# Mutational analysis of a minibinder against a DOD-type homing endonuclease domain

The surface covered by the binder was largely helical, a patch of leucine, phenylalanine and other nonpolar side chains bordered by arginines and aspartates. It belonged to a DOD-type homing endonuclease domain-containing protein from Candidatus Taylorbacteria, of which the sequence used may represent a single domain.

Target sequence: MSKELRRVFLRAFFNDEGSVYFIGKRRAIRGYQHDGRILNLIQRLLRRLGIRSKVDMAYNEVTITRRRNLELFEKEINFSAGVCVNGNRSNSVWKHSFEKRELLRKMLASYR

Starting binder, with 67 residues and three helices: DRERAEGFVRFLPRMVTALSDAQGSQEAVEEARRLVERAVRGIEAAEEKVESRSADRAFAFLERLLE

Here is the predicted structure of the unmutated complex.
């Protein structure tokens, strides 16, 4: 039960505040939150799933890098269906074609 | 502090809604929902003086629930 609640909480956080960063060979999932207590909680919950991350309070960010961590993120948490790049913003039509989970799948495929 | 309260008000209700949708029959999830809703109402009503005790209680309960 607690493990499933941790997954649901993390998925909701990354659905709302998460982004997939994939430029060149730089691969990351980032999450933004101004409240540092929330960032620290996110990092602890990720660690309970075996996912290492880095919290940077100066940028109000938690960042997940490295192949193993990113693969575990997709397996244990992922993004929900229908959650798109800029899905929390009013900007637009072309962005509907890019689900966050599809961008993650492409990012992970690039390791091969 | 105000930025923190705004983040809390926007973020935690959405997270508790997600928990309720997934596990809505769980008493602990419903208690978390009530605590978060109470904290949000307090913050929105008081505005000037942060009702940080209600917010702190709700956050501590969520930490205990999730960890």
């Amino acid at each position: 039960m607690s493990k499933e609640l941790r997954r649901v909480f993390l998925r909701a956080f990354f659905n709302d505040e998460g982004s997939v960063y994939f430029i060149g060979k730089r691969r990351a999932i980032r999450g933004y939150q101004h409240d540092g207590r929330i960032l620290n909680l996110i990092q602890r919950l990720l660690r309970r799933l075996g996912i290492r991350s880095k919290v940077d309070m100066a940028y109000n960010e938690v960042t997940i890098t490295r192949r193993r961590n990113l693969e575990l993120f997709e397996k244990e948490i992922n993004f929900s269906a229908g959650v798109c790049v800029n899905g929390n913003r009013s900007n637009s039509v072309w962005k509907h074609s890019f689900e966050k989970r599809e961008l993650l799948r492409k990012m992970l495929a690039s390791y091969r | 502090d105000r930025e923190r309260a705004e983040g809390f008000v926007r973020f935690l209700p959405r997270m508790v809604t997600a928990l309720s949708d997934a596990q809505g029959s769980q008493e602990a999830v419903e208690e978390a929902r009530r605590l978060v809703e109470r904290a949000v109402r307090g913050i929105e009503a008081a505005e000037e003086k942060v009702e940080s005790r209600s917010a702190d209680r709700a956050f501590a309960f969520l930490e205990r629930l999730l960890e």

In the starting design, binder residues F11, M15 and L19 of helix 1, with F59 and L66 of helix 3, lay against the nonpolar patch, while salt bridges reached target D16, D35, R37 and R44. All structures and effects described here were predicted by computation, and none was checked by experiment. Each variant was made from the best design so far and compared with it. Below, residues belong to the binder unless identified as the target's.

## 1. A18F+Q26S

Computed binding fell sharply with A18F+Q26S. In helix 1, A18 had grazed target V8 and A12, while Q26 in helix 2 had rested on target M1. The variant could not be placed reliably. Phenylalanine may have been too bulky, although its effect was not separated from that of Q26S.

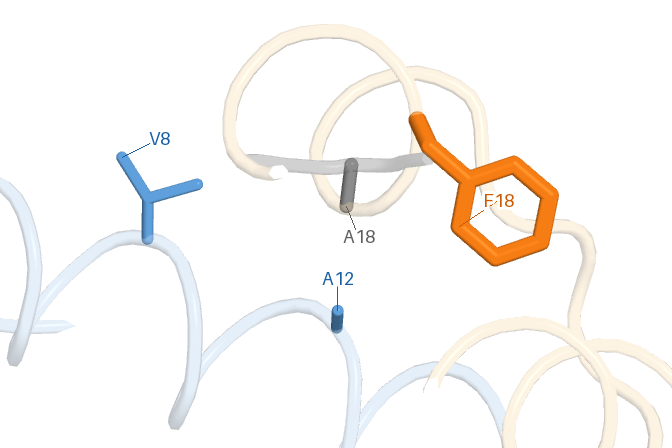
A18F beside target V8 and A12, with the old side chain in gray, the new one in orange and target residues in blue. Each close-up shows one of several predicted models, with close polar atoms joined by dashes; a bond that most other predictions lack is treated as absent in the text.

## 2. R14Y+E67I

R14Y+E67I ranked worse than the starting design. R14 had formed a salt bridge with target D16. The terminal E67 had formed another with target R44, besides contacting target R6 and L41. No dependable binding mode emerged, but neither neutral replacement could have preserved its charge pair.

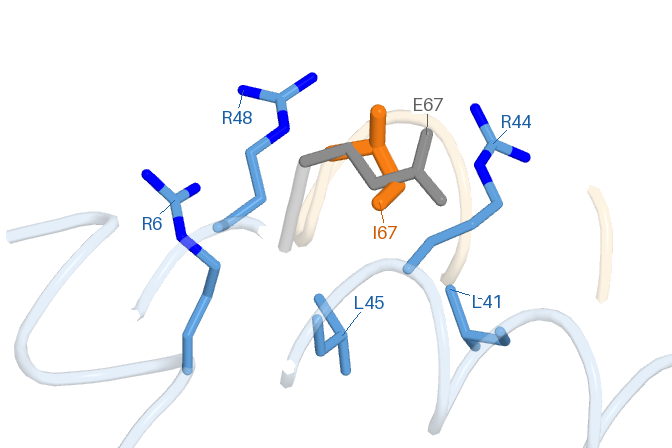
E67I with target R6, L41, R44, L45 and R48.

## 3. E3R+R14H+L19F+L66F

The combination E3R+R14H+L19F+L66F was predicted to weaken binding greatly. Both leucines had packed against target L5 and F9, E3 had hydrogen-bonded to target H34, and R14 had paired with target D16. The new contacts were uncertain, leaving aromatic crowding and lost polar interactions as possible causes.

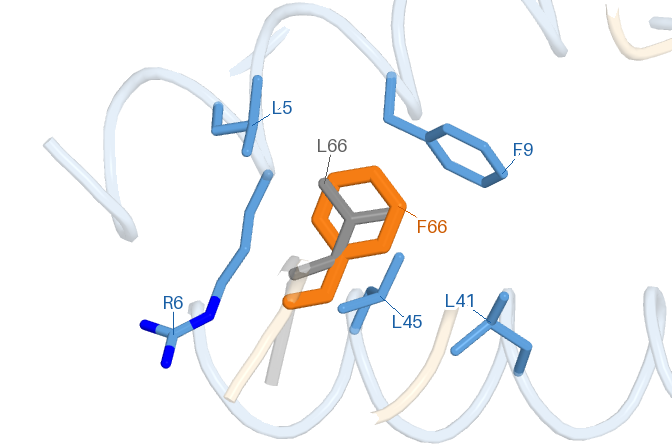
L66F among target L5, R6, F9, L41 and L45.

## 4. M15T+L66I

M15T+L66I ranked far worse. M15 had lain across target F9, A12 and F13, and L66 against target L5, R6, F9 and L45. No reliable complex was obtained. Threonine and isoleucine both branch next to the backbone, which may have suited these helical packing positions poorly.

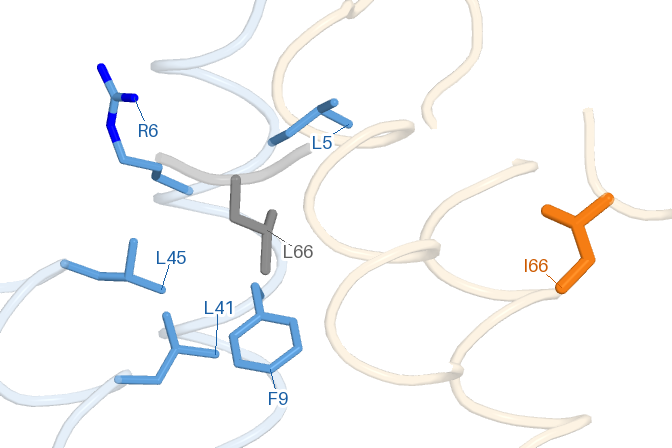
L66I, overlaid on the earlier design's pose, near target L5, F9 and L45.

## 5. F11Y+R14Y+E63G+L65S

With F11Y+R14Y+E63G+L65S, computed binding dropped steeply. F11 had contacted target F9, F13 and I38, and L65 target L5, while R14 and E63 had paired with target D16 and R44, respectively. The variant's placement was unresolved. It plausibly suffered from losing charge pairs while bringing hydroxyl groups to nonpolar sites.

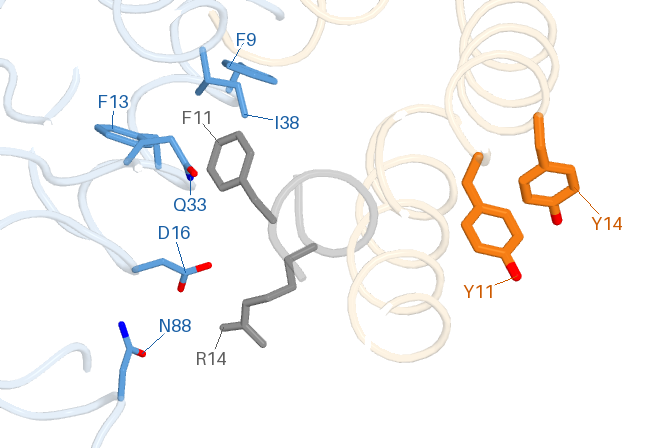
F11Y+R14Y, superimposed on the earlier design's pose, with target F9, F13, D16 and I38.

## 6. F8L+M15Q+G24V+A60D

F8L+M15Q+G24V+A60D was predicted to strengthen binding and became the best design so far. G24 and A60 had lacked stable target contacts, whereas V24 in the loop packed against target M1 and L5, and D60 in helix 3 formed a salt bridge with target R37. L8 settled on target I38, where F8 had only brushed target R37.

Q15 retained only target F9 among the methionine's partners. L19 lost contact with target F9, as did Q23 and V29 with target L5. The added packing and charge pairing presumably outweighed these losses, though no single mutation could be credited.

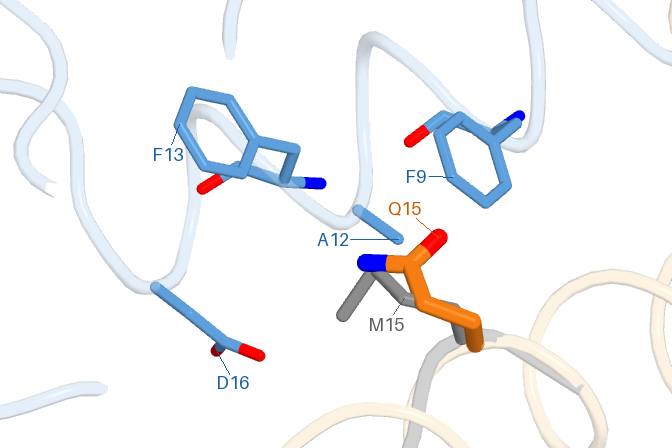
M15Q beside target F9, A12, F13 and D16.

## 7. E3Q+Q15V+F59Q+E67Y

Against this new reference, E3Q+Q15V+F59Q+E67Y ranked far worse. E3 no longer had a stable partner, but Q15 had touched target F9, F59 had covered target R37, I38 and L41, and E67 had paired with target R44. Although the new arrangement was uncertain, losing the F59 ring and the E67 charge offered a reasonable explanation.

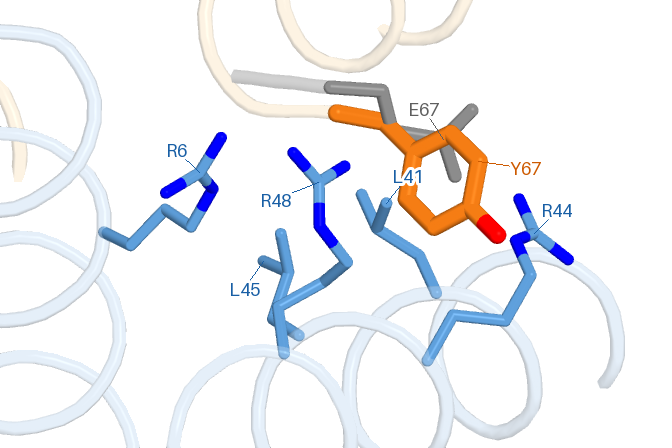
E67Y near target R6, L41, R44 and R48.

## 8. Q15A+A45S+D60R

Computed binding went down with Q15A+A45S+D60R. A15 kept the contact with target F9, and position 45 in helix 2 had no persistent target contact in either form. The clearest change was at position 60, where a salt bridge to target R37 gave way to neighbouring positive charges, suggesting repulsion as a cause.

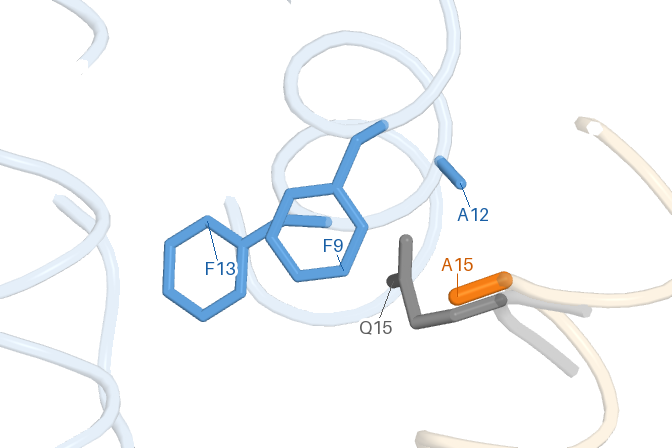
Q15A with target F9, A12 and F13.

## 9. E6V+I43V+D56S

E6V+I43V+D56S left computed binding essentially unchanged and was not retained. Positions 6 and 43 made no lasting target contacts before or after. S56 lost the marginal contact of D56 with target R37, and V24 gained one with target E4. With D60 available to pair with target R37, D56 may have been dispensable.

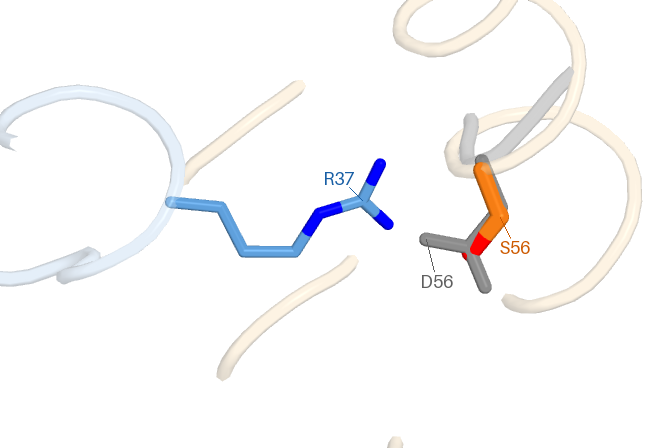
D56S beside target R37.

## 10. F11V+R14T

A large loss of predicted binding followed F11V+R14T. These helix 1 positions had supplied aromatic packing against target F9, F13 and I38 and the salt bridge to target D16. The variant had no trustworthy placement, but its shorter side chains probably could not reproduce either interaction.

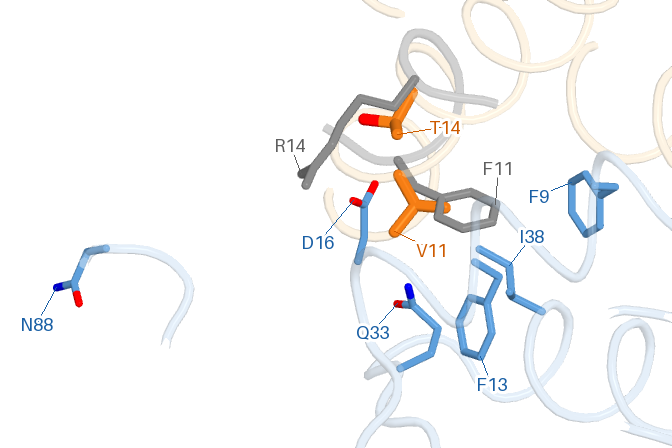
F11V+R14T with target F9, F13, D16 and I38.

## 11. Q15N+L19V+L66I

Q15N+L19V+L66I ranked far worse. Q15 had touched target F9, L19 target L5 and V8, and L66 target L5, F9 and L45. The new contacts could not be established. Each mutation preserved chemical character while altering length or branching, suggesting that shape mattered on this patch.

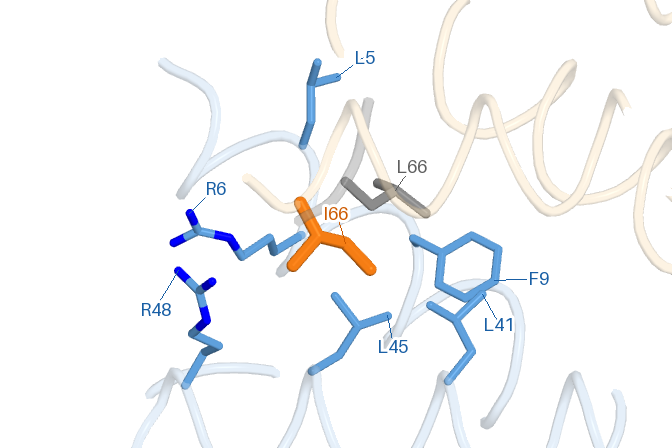
L66I among target L5, R6, F9 and L45.

## 12. R4D+L19I

R4D+L19I was predicted to weaken binding severely. R4 had formed a salt bridge with target D35, despite lying near target R37, and L19 had rested on target L5 and V8. No convincing complex resulted. Aspartate might have repelled target D35, and isoleucine might have fitted less well than leucine.

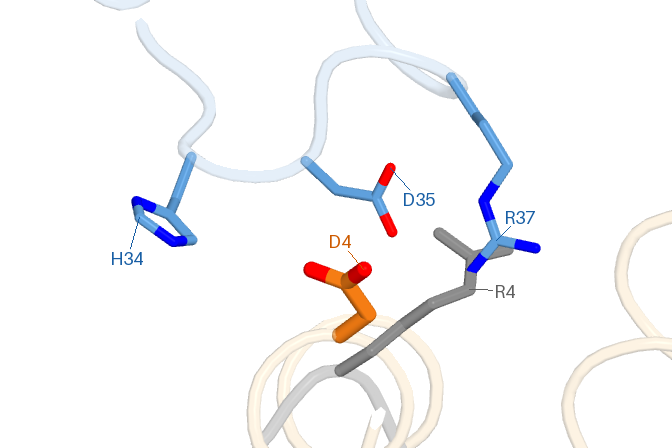
R4D near target H34, D35 and R37.

## 13. S25G+E31R+E51S

Computed binding rose sharply with S25G+E31R+E51S, and all three mutations were carried forward. None of the original residues had engaged the target steadily, and among their replacements only G25, in the loop, grazed target M1. Elsewhere, L19 regained target F9 and E67 packed against target R44.

These modest changes did not explain so large a gain. Glycine may have eased the loop's geometry, or removing glutamates from helices 2 and 3 may have acted indirectly.

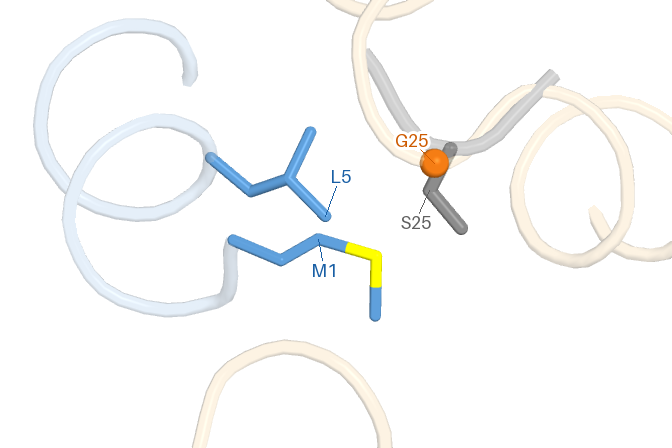
S25G beside target M1 and L5.

## 14. R14I+A18G+D60E+L66A

The variant R14I+A18G+D60E+L66A ranked far worse. R14 and D60 had paired with target D16 and R37, A18 had skimmed target V8 and A12, and L66 had packed against target L5, F9 and L45. Its binding mode was undetermined. D60E preserved charge, so the lost arginine, truncated leucine and helix-destabilizing glycine seemed likelier causes.

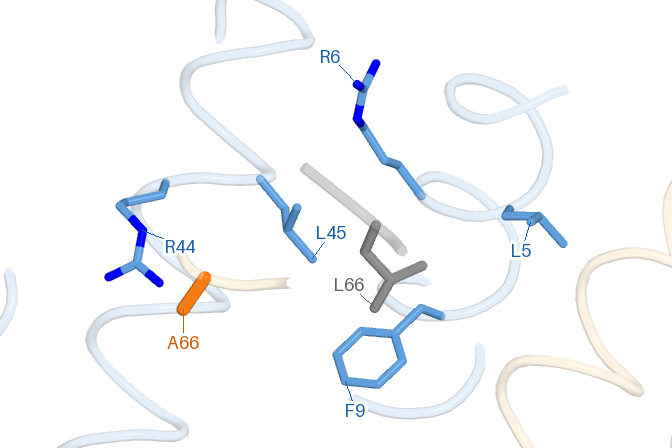
L66A, laid over the earlier design's pose, with target L5, R6, F9 and L45.

## 15. L8E+F59A+L66F

L8E+F59A+L66F greatly reduced computed binding. L8 and F59 had both covered target I38, with F59 extending to target R37 and L41. The variant could not be positioned with confidence. A carboxylate and a methyl group would probably cover this area poorly, and F66 may have crowded target L5, F9 and L45.

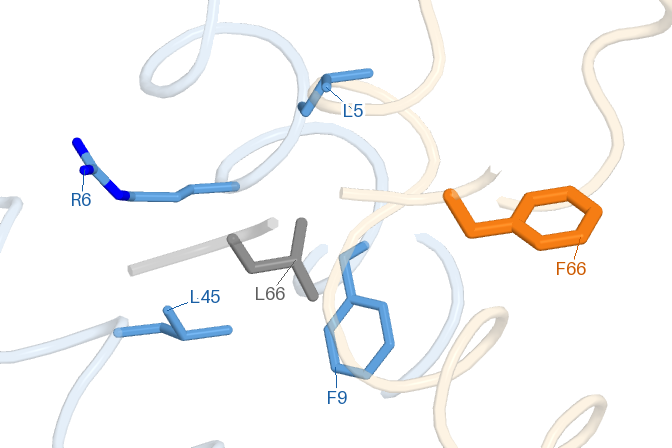
L66F, overlaid on the earlier design's pose, beside target L5, R6, F9 and L45.

## 16. G42V+A46G

G42V+A46G ranked better and became the best design so far. Neither position, in helix 2 and the following loop, had a stable target contact before or after. V29 regained target L5, while E67 lost its packing against target R44 but kept the salt bridge. The contacts gave no clear explanation, although removing a helical glycine and adding one to a loop may have favored the binder's fold.

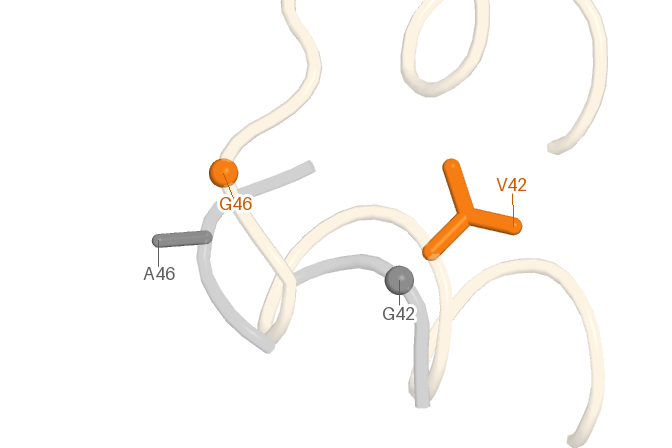
G42V+A46G, with no target residue near enough to be drawn.

## 17. L19F+L62W

Predicted binding weakened greatly with L19F+L62W. Like the leucines they replaced, F19 contacted target L5, V8 and F9, and W62 in helix 3 contacted target F9. Q15 gained a hydrogen bond to the backbone of target F9, and V29 lost target L5. Such similar contacts hardly accounted for the decline, but two larger rings may have strained the packing.

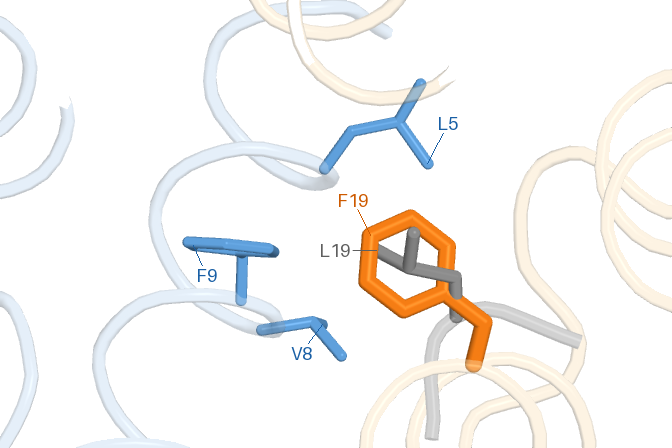
L19F against target L5, V8 and F9.

## The final design and the preferences of the target

The best design overall was variant 16, which carried F8L+M15Q+G24V+S25G+E31R+G42V+A46G+E51S+A60D and ranked far better than the start. Its interface was predicted with confidence.

Final sequence: DRERAEGLVRFLPRQVTALSDAQVGQEAVERARRLVERAVRVIEAGEEKVSSRSADRAFDFLERLLE

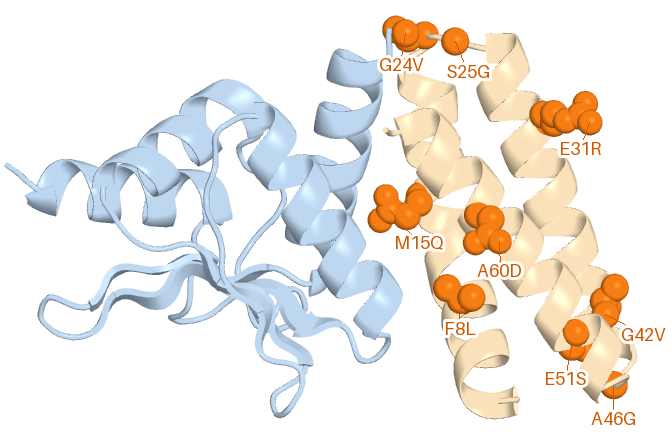
The final complex, with the target in pale blue, the binder in pale orange and side chains that differ from the start as orange spheres.

The predictions favored a closely fitted hydrophobic centre. Phenylalanines at 11 and 59, with leucine at 8, covered the area around target F13, I38 and L41. Leucines at 19, 62, 65 and 66 covered the area around target L5 and F9, and valine at 24 extended the packing to target M1. Glutamine was accommodated at 15. At the border, the favored designs had complementary charges: R14 for target D16, D60 for target R37, and E63 and E67 for target R44. Mutations with little or no direct contact also raised computed binding, in both cases in sets that introduced a loop glycine.

The predictions disfavored variants that resized or rebranched L19 or L66, replaced F11 or F59, removed the charge of R14 or E67, or placed arginine at 60 beside target R37. Because every variant combined several mutations, these preferences remained inferences about the individual positions.